The target is a type II toxin-antitoxin system RelE/ParE family toxin from Alphaproteobacteria.

Target sequence: MHLRISEDAEADLRFLRDYLNPRSPQAYQRILIAIFAAFDQLEVFPLLGREGEVAGTRELTVPRTPYRIVYSLPNAYFLDVERVLHGSLRYPSDED

Starting antibody Fv, numbered sequentially along each chain: VH: QITLKESGPTLVKPTQTLTLTCTFSGFRGPIDFMRASWIRQPPGKALEWLASIGVSNNAYYNPSLKSRLTVTKDTSKNQVVLTMTNMDPVDTATYYCARDRTGYFNYWGQGTLVTVSS VL: DIQMTQSPSSLSTSVGDRVTITCRASQDISDDLAWYQQKPGKAPKLLIYDADTLESGVASRFSGSGSGTDFTFTISSLQPEDVATYFCQQHYRIPYTFGQGTKLEIK

Modelled complex:
Amino acid sequence: MHLRISEDAEADLRFLRDYLNPRSPQAYQRILIAIFAAFDQLEVFPLLGREGEVAGTRELTVPRTPYRIVYSLPNAYFLDVERVLHGSLRYPSDED
Amino acid sequence: QITLKESGPTLVKPTQTLTLTCTFSGFRGPIDFMRASWIRQPPGKALEWLASIGVSNNAYYNPSLKSRLTVTKDTSKNQVVLTMTNMDPVDTATYYCARDRTGYFNYWGQGTLVTVSS
Amino acid sequence: DIQMTQSPSSLSTSVGDRVTITCRASQDISDDLAWYQQKPGKAPKLLIYDADTLESGVASRFSGSGSGTDFTFTISSLQPEDVATYFCQQHYRIPYTFGQGTKLEIK
Repeated sequence: MHLRISEDAEADLRFLRDYLNPRSPQAYQRILIAIFAAFDQLEVFPLLGREGEVAGTRELTVPRTPYRIVYSLPNAYFLDVERVLHGSLRYPSDED
Repeated sequence: QITLKESGPTLVKPTQTLTLTCTFSGFRGPIDFMRASWIRQPPGKALEWLASIGVSNNAYYNPSLKSRLTVTKDTSKNQVVLTMTNMDPVDTATYYCARDRTGYFNYWGQGTLVTVSS
Repeated sequence: DIQMTQSPSSLSTSVGDRVTITCRASQDISDDLAWYQQKPGKAPKLLIYDADTLESGVASRFSGSGSGTDFTFTISSLQPEDVATYFCQQHYRIPYTFGQGTKLEIK
């Protein structure tokens, strides 16, 4: 599978960097490496995550971090990362 | 807000290696998490997708050109670099870099014409 | 590779007219189709993605429809600034492939 990333997921990663890197560059590097390793695993094992809260999505907890990856499988060729969320954040957000 | 600009040689001799650089500006911080693609357009012909580079520096190549292409990302310089080996006159084209959403391209550089001739 | 065939190859019509351009994929691409406008000497500009979703900042006179293999691009009322070449592009799988284009002119 080829992994792509949505604009929302890019923004999630920028927010993570802007929060963690000034506070602890070491924690930022460790967490980013773990997230990228999880992306690599999802390219090989796209069904590794559980069924997500939003219909048509799946979720994978990133080991030894408080983050989870929300992703979708739009076809047999691509895996789309929809969000990268801290475990305390709600998903989906309150849209009602 | 995001702008892209291609730079590199405009004239290349057959068999030489082309190196093009795409420089990004107008977004927050380094390009660590952005995806980018290279697309070319021979004069009067259709666009041809060449390669994409992703978040974790995984690159994807047009299979017809894969052996000749390398794409890298240098986040410290906000640059994506295309290398294309063994250039031929049929490779004469305008080369574009673009921001790659999910396979469609919403921001494009201005393009650079590369002519391959003796 | 997925081949994209556009029709017509060129079109000449009047300001205010409705314009329709078609694109056919050699296999089912779901709704993973984009439309671009390209003016001479300029980079392409994204107008539509996912067959029918208008890119932010694009005029509402542009629209798209279709799924599977047959897709249609429409300009509801042609404006002078719409003189350009229009391309379809599938984003269903790599290699991403483009149509040959439709050159639109005003009479």

All structures and binding outcomes here are predictions, with no laboratory measurement behind them.

The first mutant, light p.Tyr96Trp, is predicted to impair binding greatly. In the parent sequence, this CDR-L3 tyrosine rests against target Phe78. With tryptophan, the complex cannot be modelled reliably. The larger ring may fit poorly, and aromatic character alone appears insufficient here.

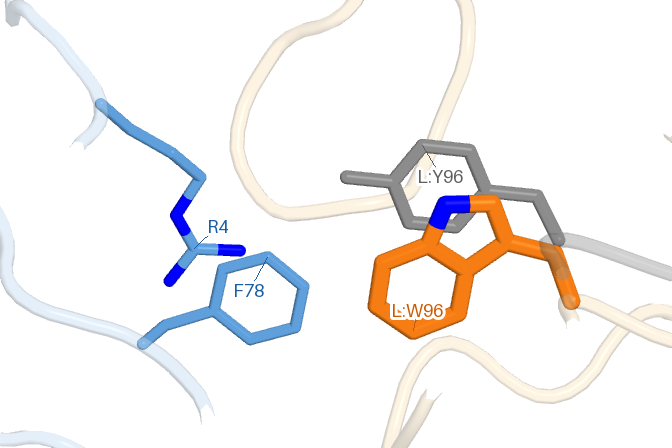
Light p.Tyr96Trp, with the old side chain in gray, the new one in orange, and target Arg4 and Phe78 in blue. Dashes in these pictures mark polar contacts in a single prediction; the text goes by what most predictions agree on, which may be fewer bonds.

Heavy p.Asn106Thr leaves predicted affinity about the same. The CDR-H3 asparagine only grazes target Glu7, and threonine makes no consistent contact, so there seems to be little to lose. Asparagine stays.

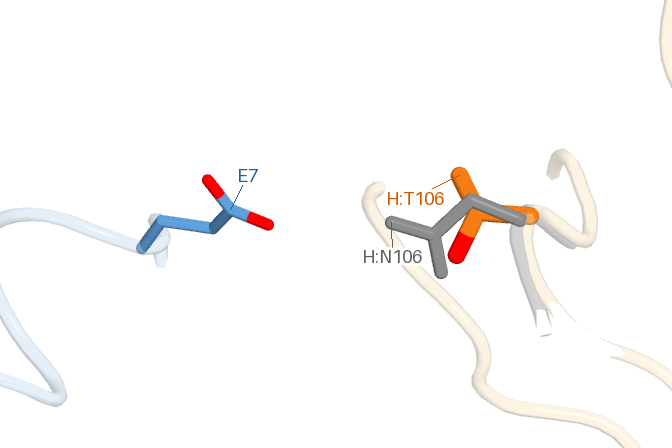
Heavy p.Asn106Thr near target Glu7.

Light p.Tyr92Ile underperforms severely in silico. The CDR-L3 tyrosine lies against target Asn75 and Tyr77, while its backbone hydrogen-bonds to that asparagine. The mutant has no dependable binding geometry, perhaps because a branched aliphatic group cannot replace a flat ring along this target loop.

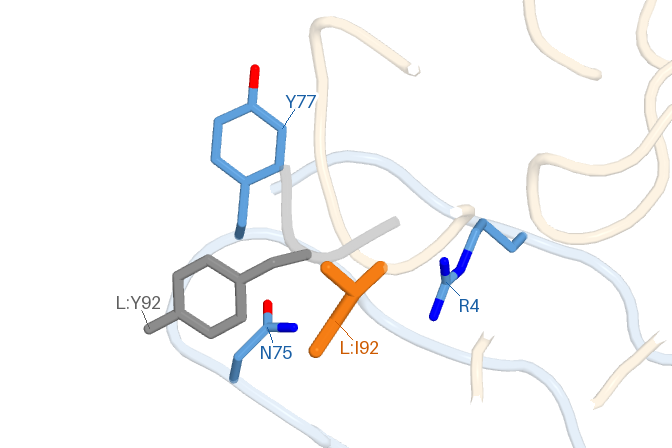
Light p.Tyr92Ile with target Arg4, Asn75 and Tyr77.

With heavy p.Asn58Gln, binding is expected to be essentially unchanged. The CDR-H2 asparagine hydrogen-bonds to target Glu43, whereas the longer glutamine merely brushes target Asp40 and Glu43. That bond appears dispensable, but the edit offers no gain and is dropped.

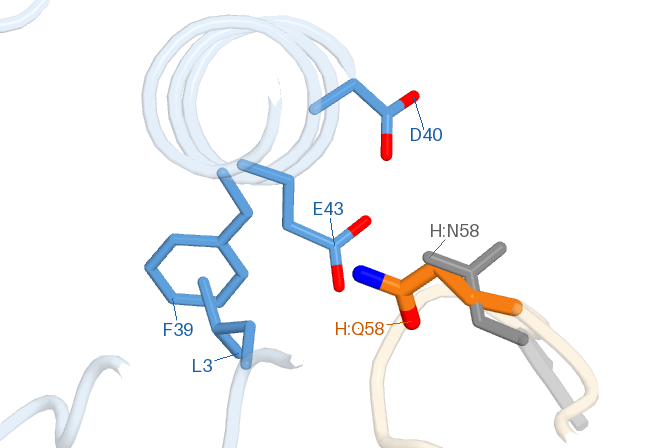
Heavy p.Asn58Gln among target Leu3, Phe39, Asp40 and Glu43.

Predicted affinity is lower for light p.Tyr92Leu. The ring that meets target Asn75 and Tyr77 is removed, and the antibody's placement becomes uncertain. Leucine costs less than isoleucine, yet both results suggest that hydrophobicity cannot substitute for tyrosine's shape and polarity.

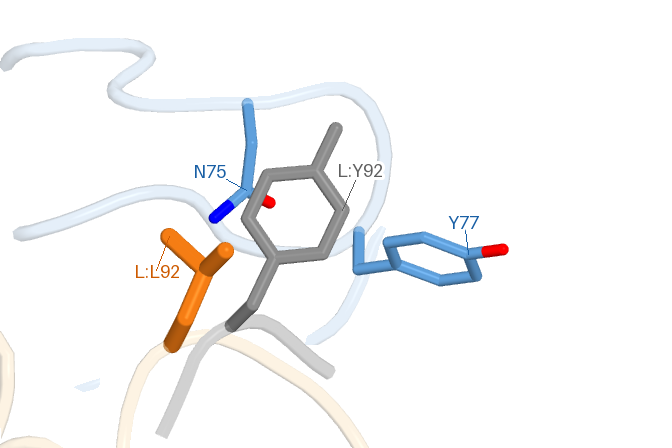
Light p.Tyr92Leu beside target Asn75 and Tyr77.

The light p.Tyr96Gln mutant is expected to be a weaker binder. Glutamine gives up the packing against target Phe78 and finds no lasting partner. Hydrogen bonds appear elsewhere, from heavy Arg35 to the target Leu3 backbone and from heavy Asn58 to target Asp40, but apparently do not compensate.

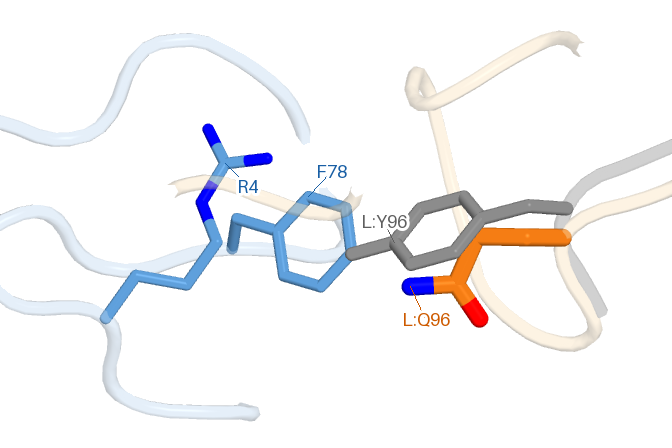
Light p.Tyr96Gln with target Arg4 and Phe78.

Light p.Tyr96Phe is predicted to impair binding sharply. Phenylalanine keeps a ring that could meet target Phe78, yet no trustworthy complex emerges. Only the hydroxyl is removed, which suggests that it matters, although the contacts do not show why. Taken with tryptophan and glutamine, this points to a need for the whole tyrosine side chain.

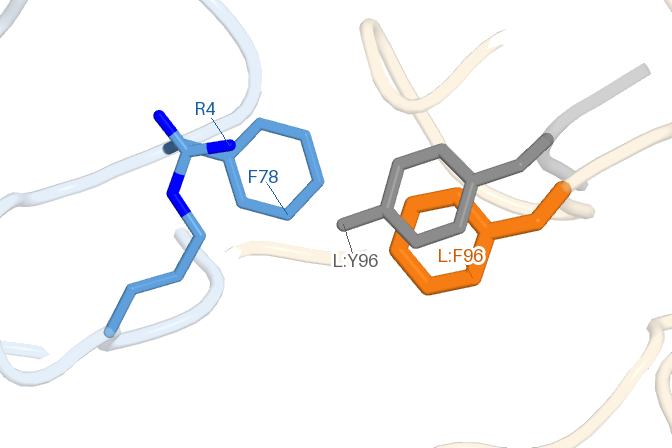
Light p.Tyr96Phe near target Arg4 and Phe78.

For heavy p.Phe33Tyr, predicted affinity is far lower. The CDR-H1 phenylalanine nestles among the target's helical residues Glu10, Leu13, Arg14, Arg17, Leu32 and Phe36. Tyrosine leaves the binding mode unresolved. A plausible reason is that this snug, partly hydrophobic pocket cannot accommodate an added hydroxyl.

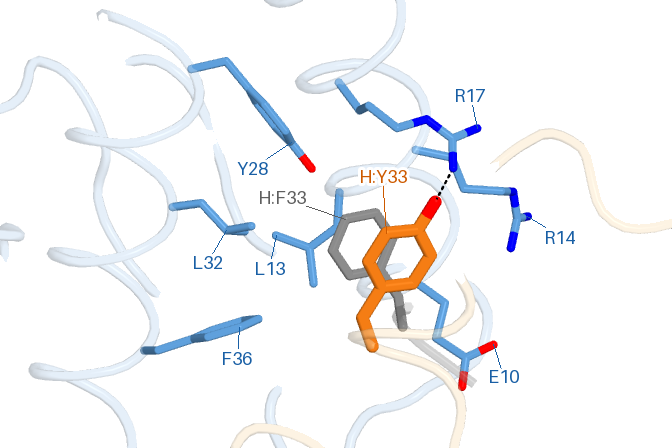
Heavy p.Phe33Tyr among target Leu13, Arg14, Arg17, Leu32 and Phe36.

Light p.Arg93Ala performs about as well as the parent sequence in silico. The CDR-L3 arginine both touches and hydrogen-bonds to target Tyr77, and alanine keeps only the packing. Elsewhere, light Tyr92 loses contact with that tyrosine, the heavy Arg28 backbone bonds to target Arg17, and heavy Arg99 nears the like-charged target Arg14. These shifts may cancel out, and the edit is not kept.

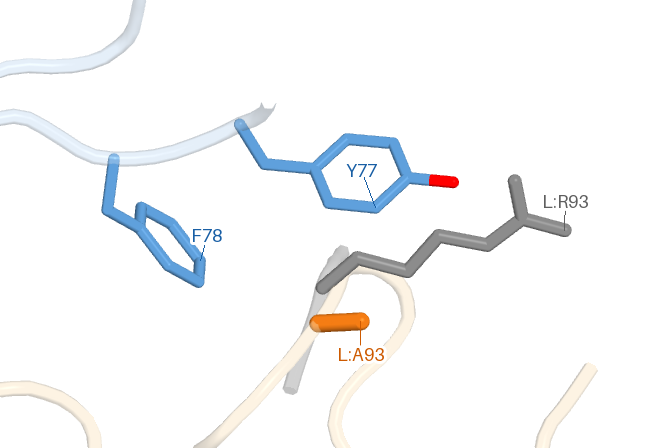
Light p.Arg93Ala beside target Tyr77 and Phe78.

Heavy p.Thr102Ile makes little difference to predicted affinity. At this CDR-H3 position, either residue leans on target Arg4 and hydrogen-bonds to it through the binder's backbone. The threonine hydroxyl therefore seems unnecessary. The parent sequence is still the starting design.

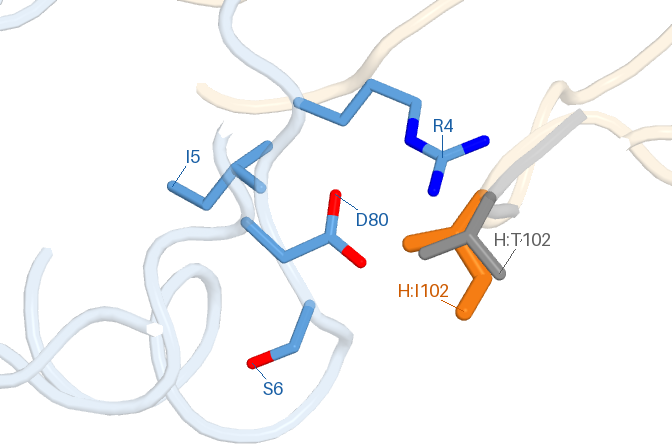
Heavy p.Thr102Ile with target Arg4, Ile5, Ser6 and Asp80.

Heavy p.Thr102Arg is predicted to improve binding. Arginine preserves the backbone bond and packing with target Arg4, despite bringing like charges together. Heavy Asn58 gains a hydrogen bond to target Asp40, while heavy Tyr60 loses its bond to the target Leu3 backbone. Nearby target Asp80 may offset the repulsion, though the contacts do not clearly explain the gain. This edit joins the parent sequence.

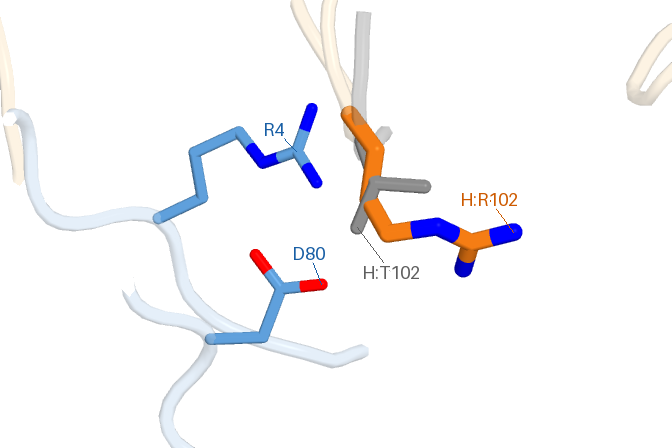
Heavy p.Thr102Arg near target Arg4 and Asp80.

On this new background, heavy p.Arg28Asp is expected to bind about equally well. Both side chains scarcely reach target Arg14 from CDR-H1, which probably explains why even a charge reversal is tolerated. Arginine is retained.

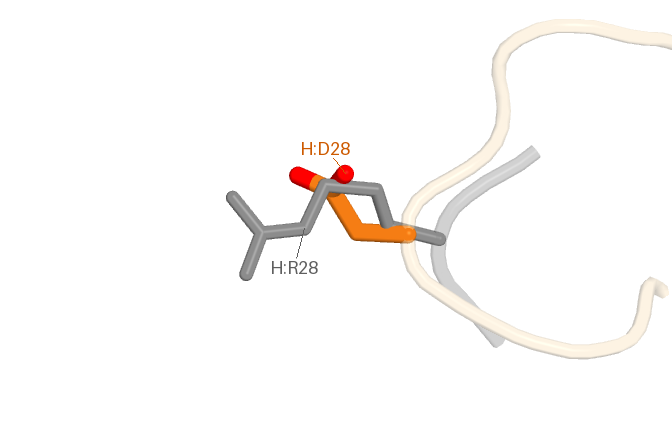
Heavy p.Arg28Asp, with no target residue close enough to draw.

Light p.Arg93Leu is expected to yield a much weaker binder. Arginine sits against target Tyr77 in the parent sequence, but the leucine mutant cannot be placed with confidence. Since alanine is tolerated, albeit on the earlier background, leucine's branched bulk is a likelier cause than the loss of charge.

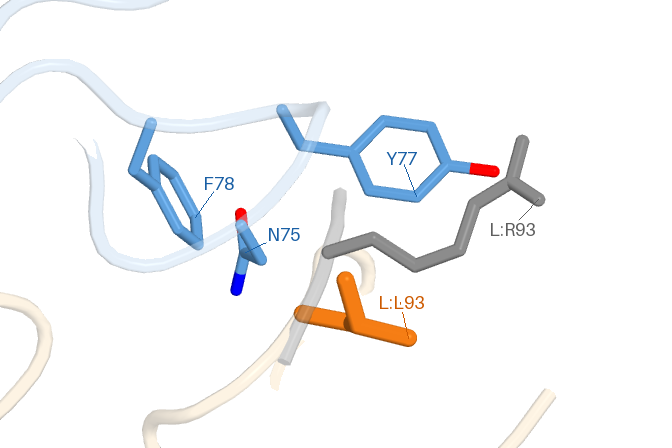
Light p.Arg93Leu with target Asn75, Tyr77 and Phe78.

In silico, heavy p.Phe33Asn underperforms by a wide margin. A small polar amide replaces the ring lodged among target Leu13, Arg14, Arg17, Leu32 and Phe36, and no well-defined complex results. Together with the tyrosine mutant, this suggests a pocket that demands both the proper size and a nonpolar surface.

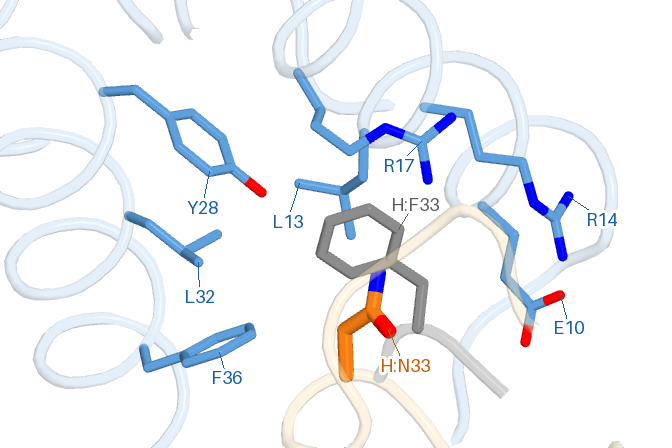
Heavy p.Phe33Asn among target Leu13, Arg14, Arg17, Leu32 and Phe36.

Predicted affinity holds roughly steady with heavy p.Arg35His. The CDR-H1 arginine contacts target Arg4 and hydrogen-bonds to the target Leu3 backbone. Histidine lacks that bond but lies against target Arg4 and Ile5, while heavy Tyr60 loses its bond to target Glu43. Added packing may balance the polar losses. The edit is not carried forward.

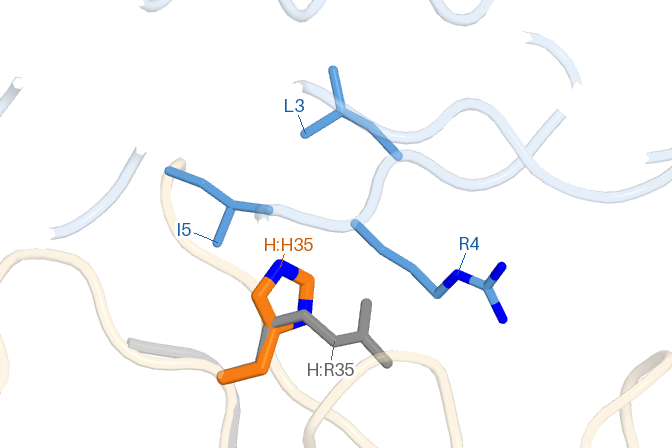
Heavy p.Arg35His beside target Leu3, Arg4 and Ile5.

Heavy p.Pro30Ile outperforms the parent sequence in silico. The CDR-H1 proline presses against target Arg17, whereas isoleucine only skims target Arg14. However, the backbone of neighbouring heavy Gly29 now hydrogen-bonds to target Arg17. Removing proline's constraint may let the loop settle differently, so the benefit could be indirect. The parent sequence takes on this edit too.

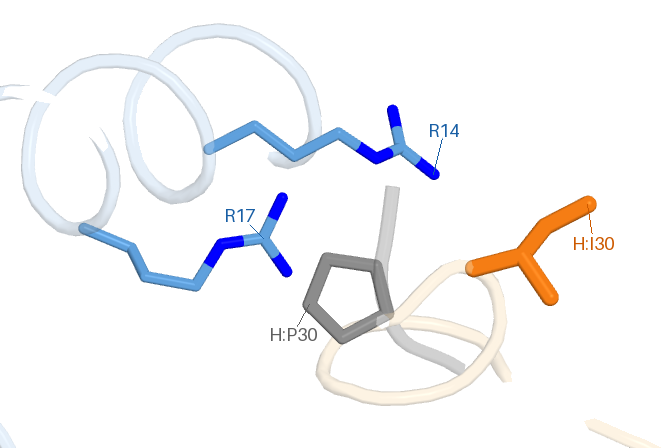
Heavy p.Pro30Ile near target Arg14 and Arg17.

Light p.Tyr92Ser lowers predicted affinity. Serine retains the backbone hydrogen bond to target Asn75 but loses the packing against target Asn75 and Tyr77. As with isoleucine and leucine, the missing ring seems to matter, and the backbone bond alone appears insufficient. Tyrosine stays.

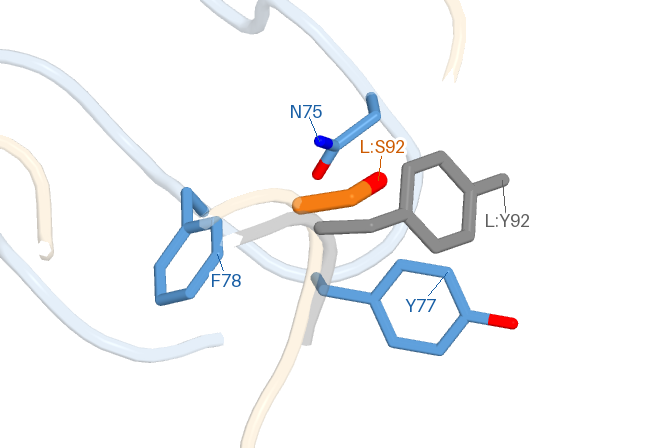
Light p.Tyr92Ser with target Asn75, Tyr77 and Phe78.

The best design overall combines heavy p.Thr102Arg and heavy p.Pro30Ile with an unchanged light chain. Its predicted affinity is far higher than that of the starting antibody, and its interface is modelled with confidence.

Final sequence: VH: QITLKESGPTLVKPTQTLTLTCTFSGFRGIIDFMRASWIRQPPGKALEWLASIGVSNNAYYNPSLKSRLTVTKDTSKNQVVLTMTNMDPVDTATYYCARDRRGYFNYWGQGTLVTVSS VL: DIQMTQSPSSLSTSVGDRVTITCRASQDISDDLAWYQQKPGKAPKLLIYDADTLESGVASRFSGSGSGTDFTFTISSLQPEDVATYFCQQHYRIPYTFGQGTKLEIK

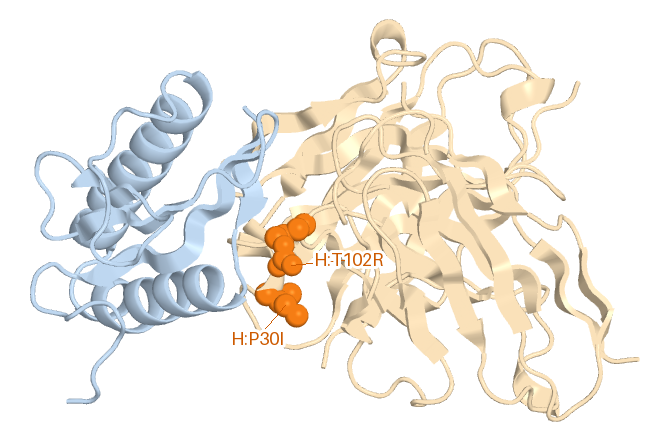
The whole final complex, with the target in pale blue, the binder in pale orange, and the side chains of heavy Ile30 and Arg102 as orange spheres.

Against this target, the predictions favor phenylalanine at heavy 33 in the helical pocket, tyrosine at light 92 against target Asn75 and Tyr77, and tyrosine at light 96 against target Phe78. Every replacement tried at these positions underperforms in silico, even adding a hydroxyl at heavy 33 or removing one at light 96.

Around these rings, the models favor arginine at heavy 102, which lies against target Arg4 and Asp80 in the final complex. They also favor isoleucine over proline at heavy 30, with heavy Gly29 and Asp32 engaging target Arg17. Heavy Arg99 and Arg101 supply positive charge to the acidic patch of target Glu7 and Glu10, while heavy Val55 and light Ile94 add nonpolar packing, though no mutant tests these residues.

Heavy 28, 35, 58 and 106 accept the substitutions tried without predicted gain. Light 93 tolerates alanine, but the predictions argue against leucine there and, above all, against disturbing the three aromatic anchors.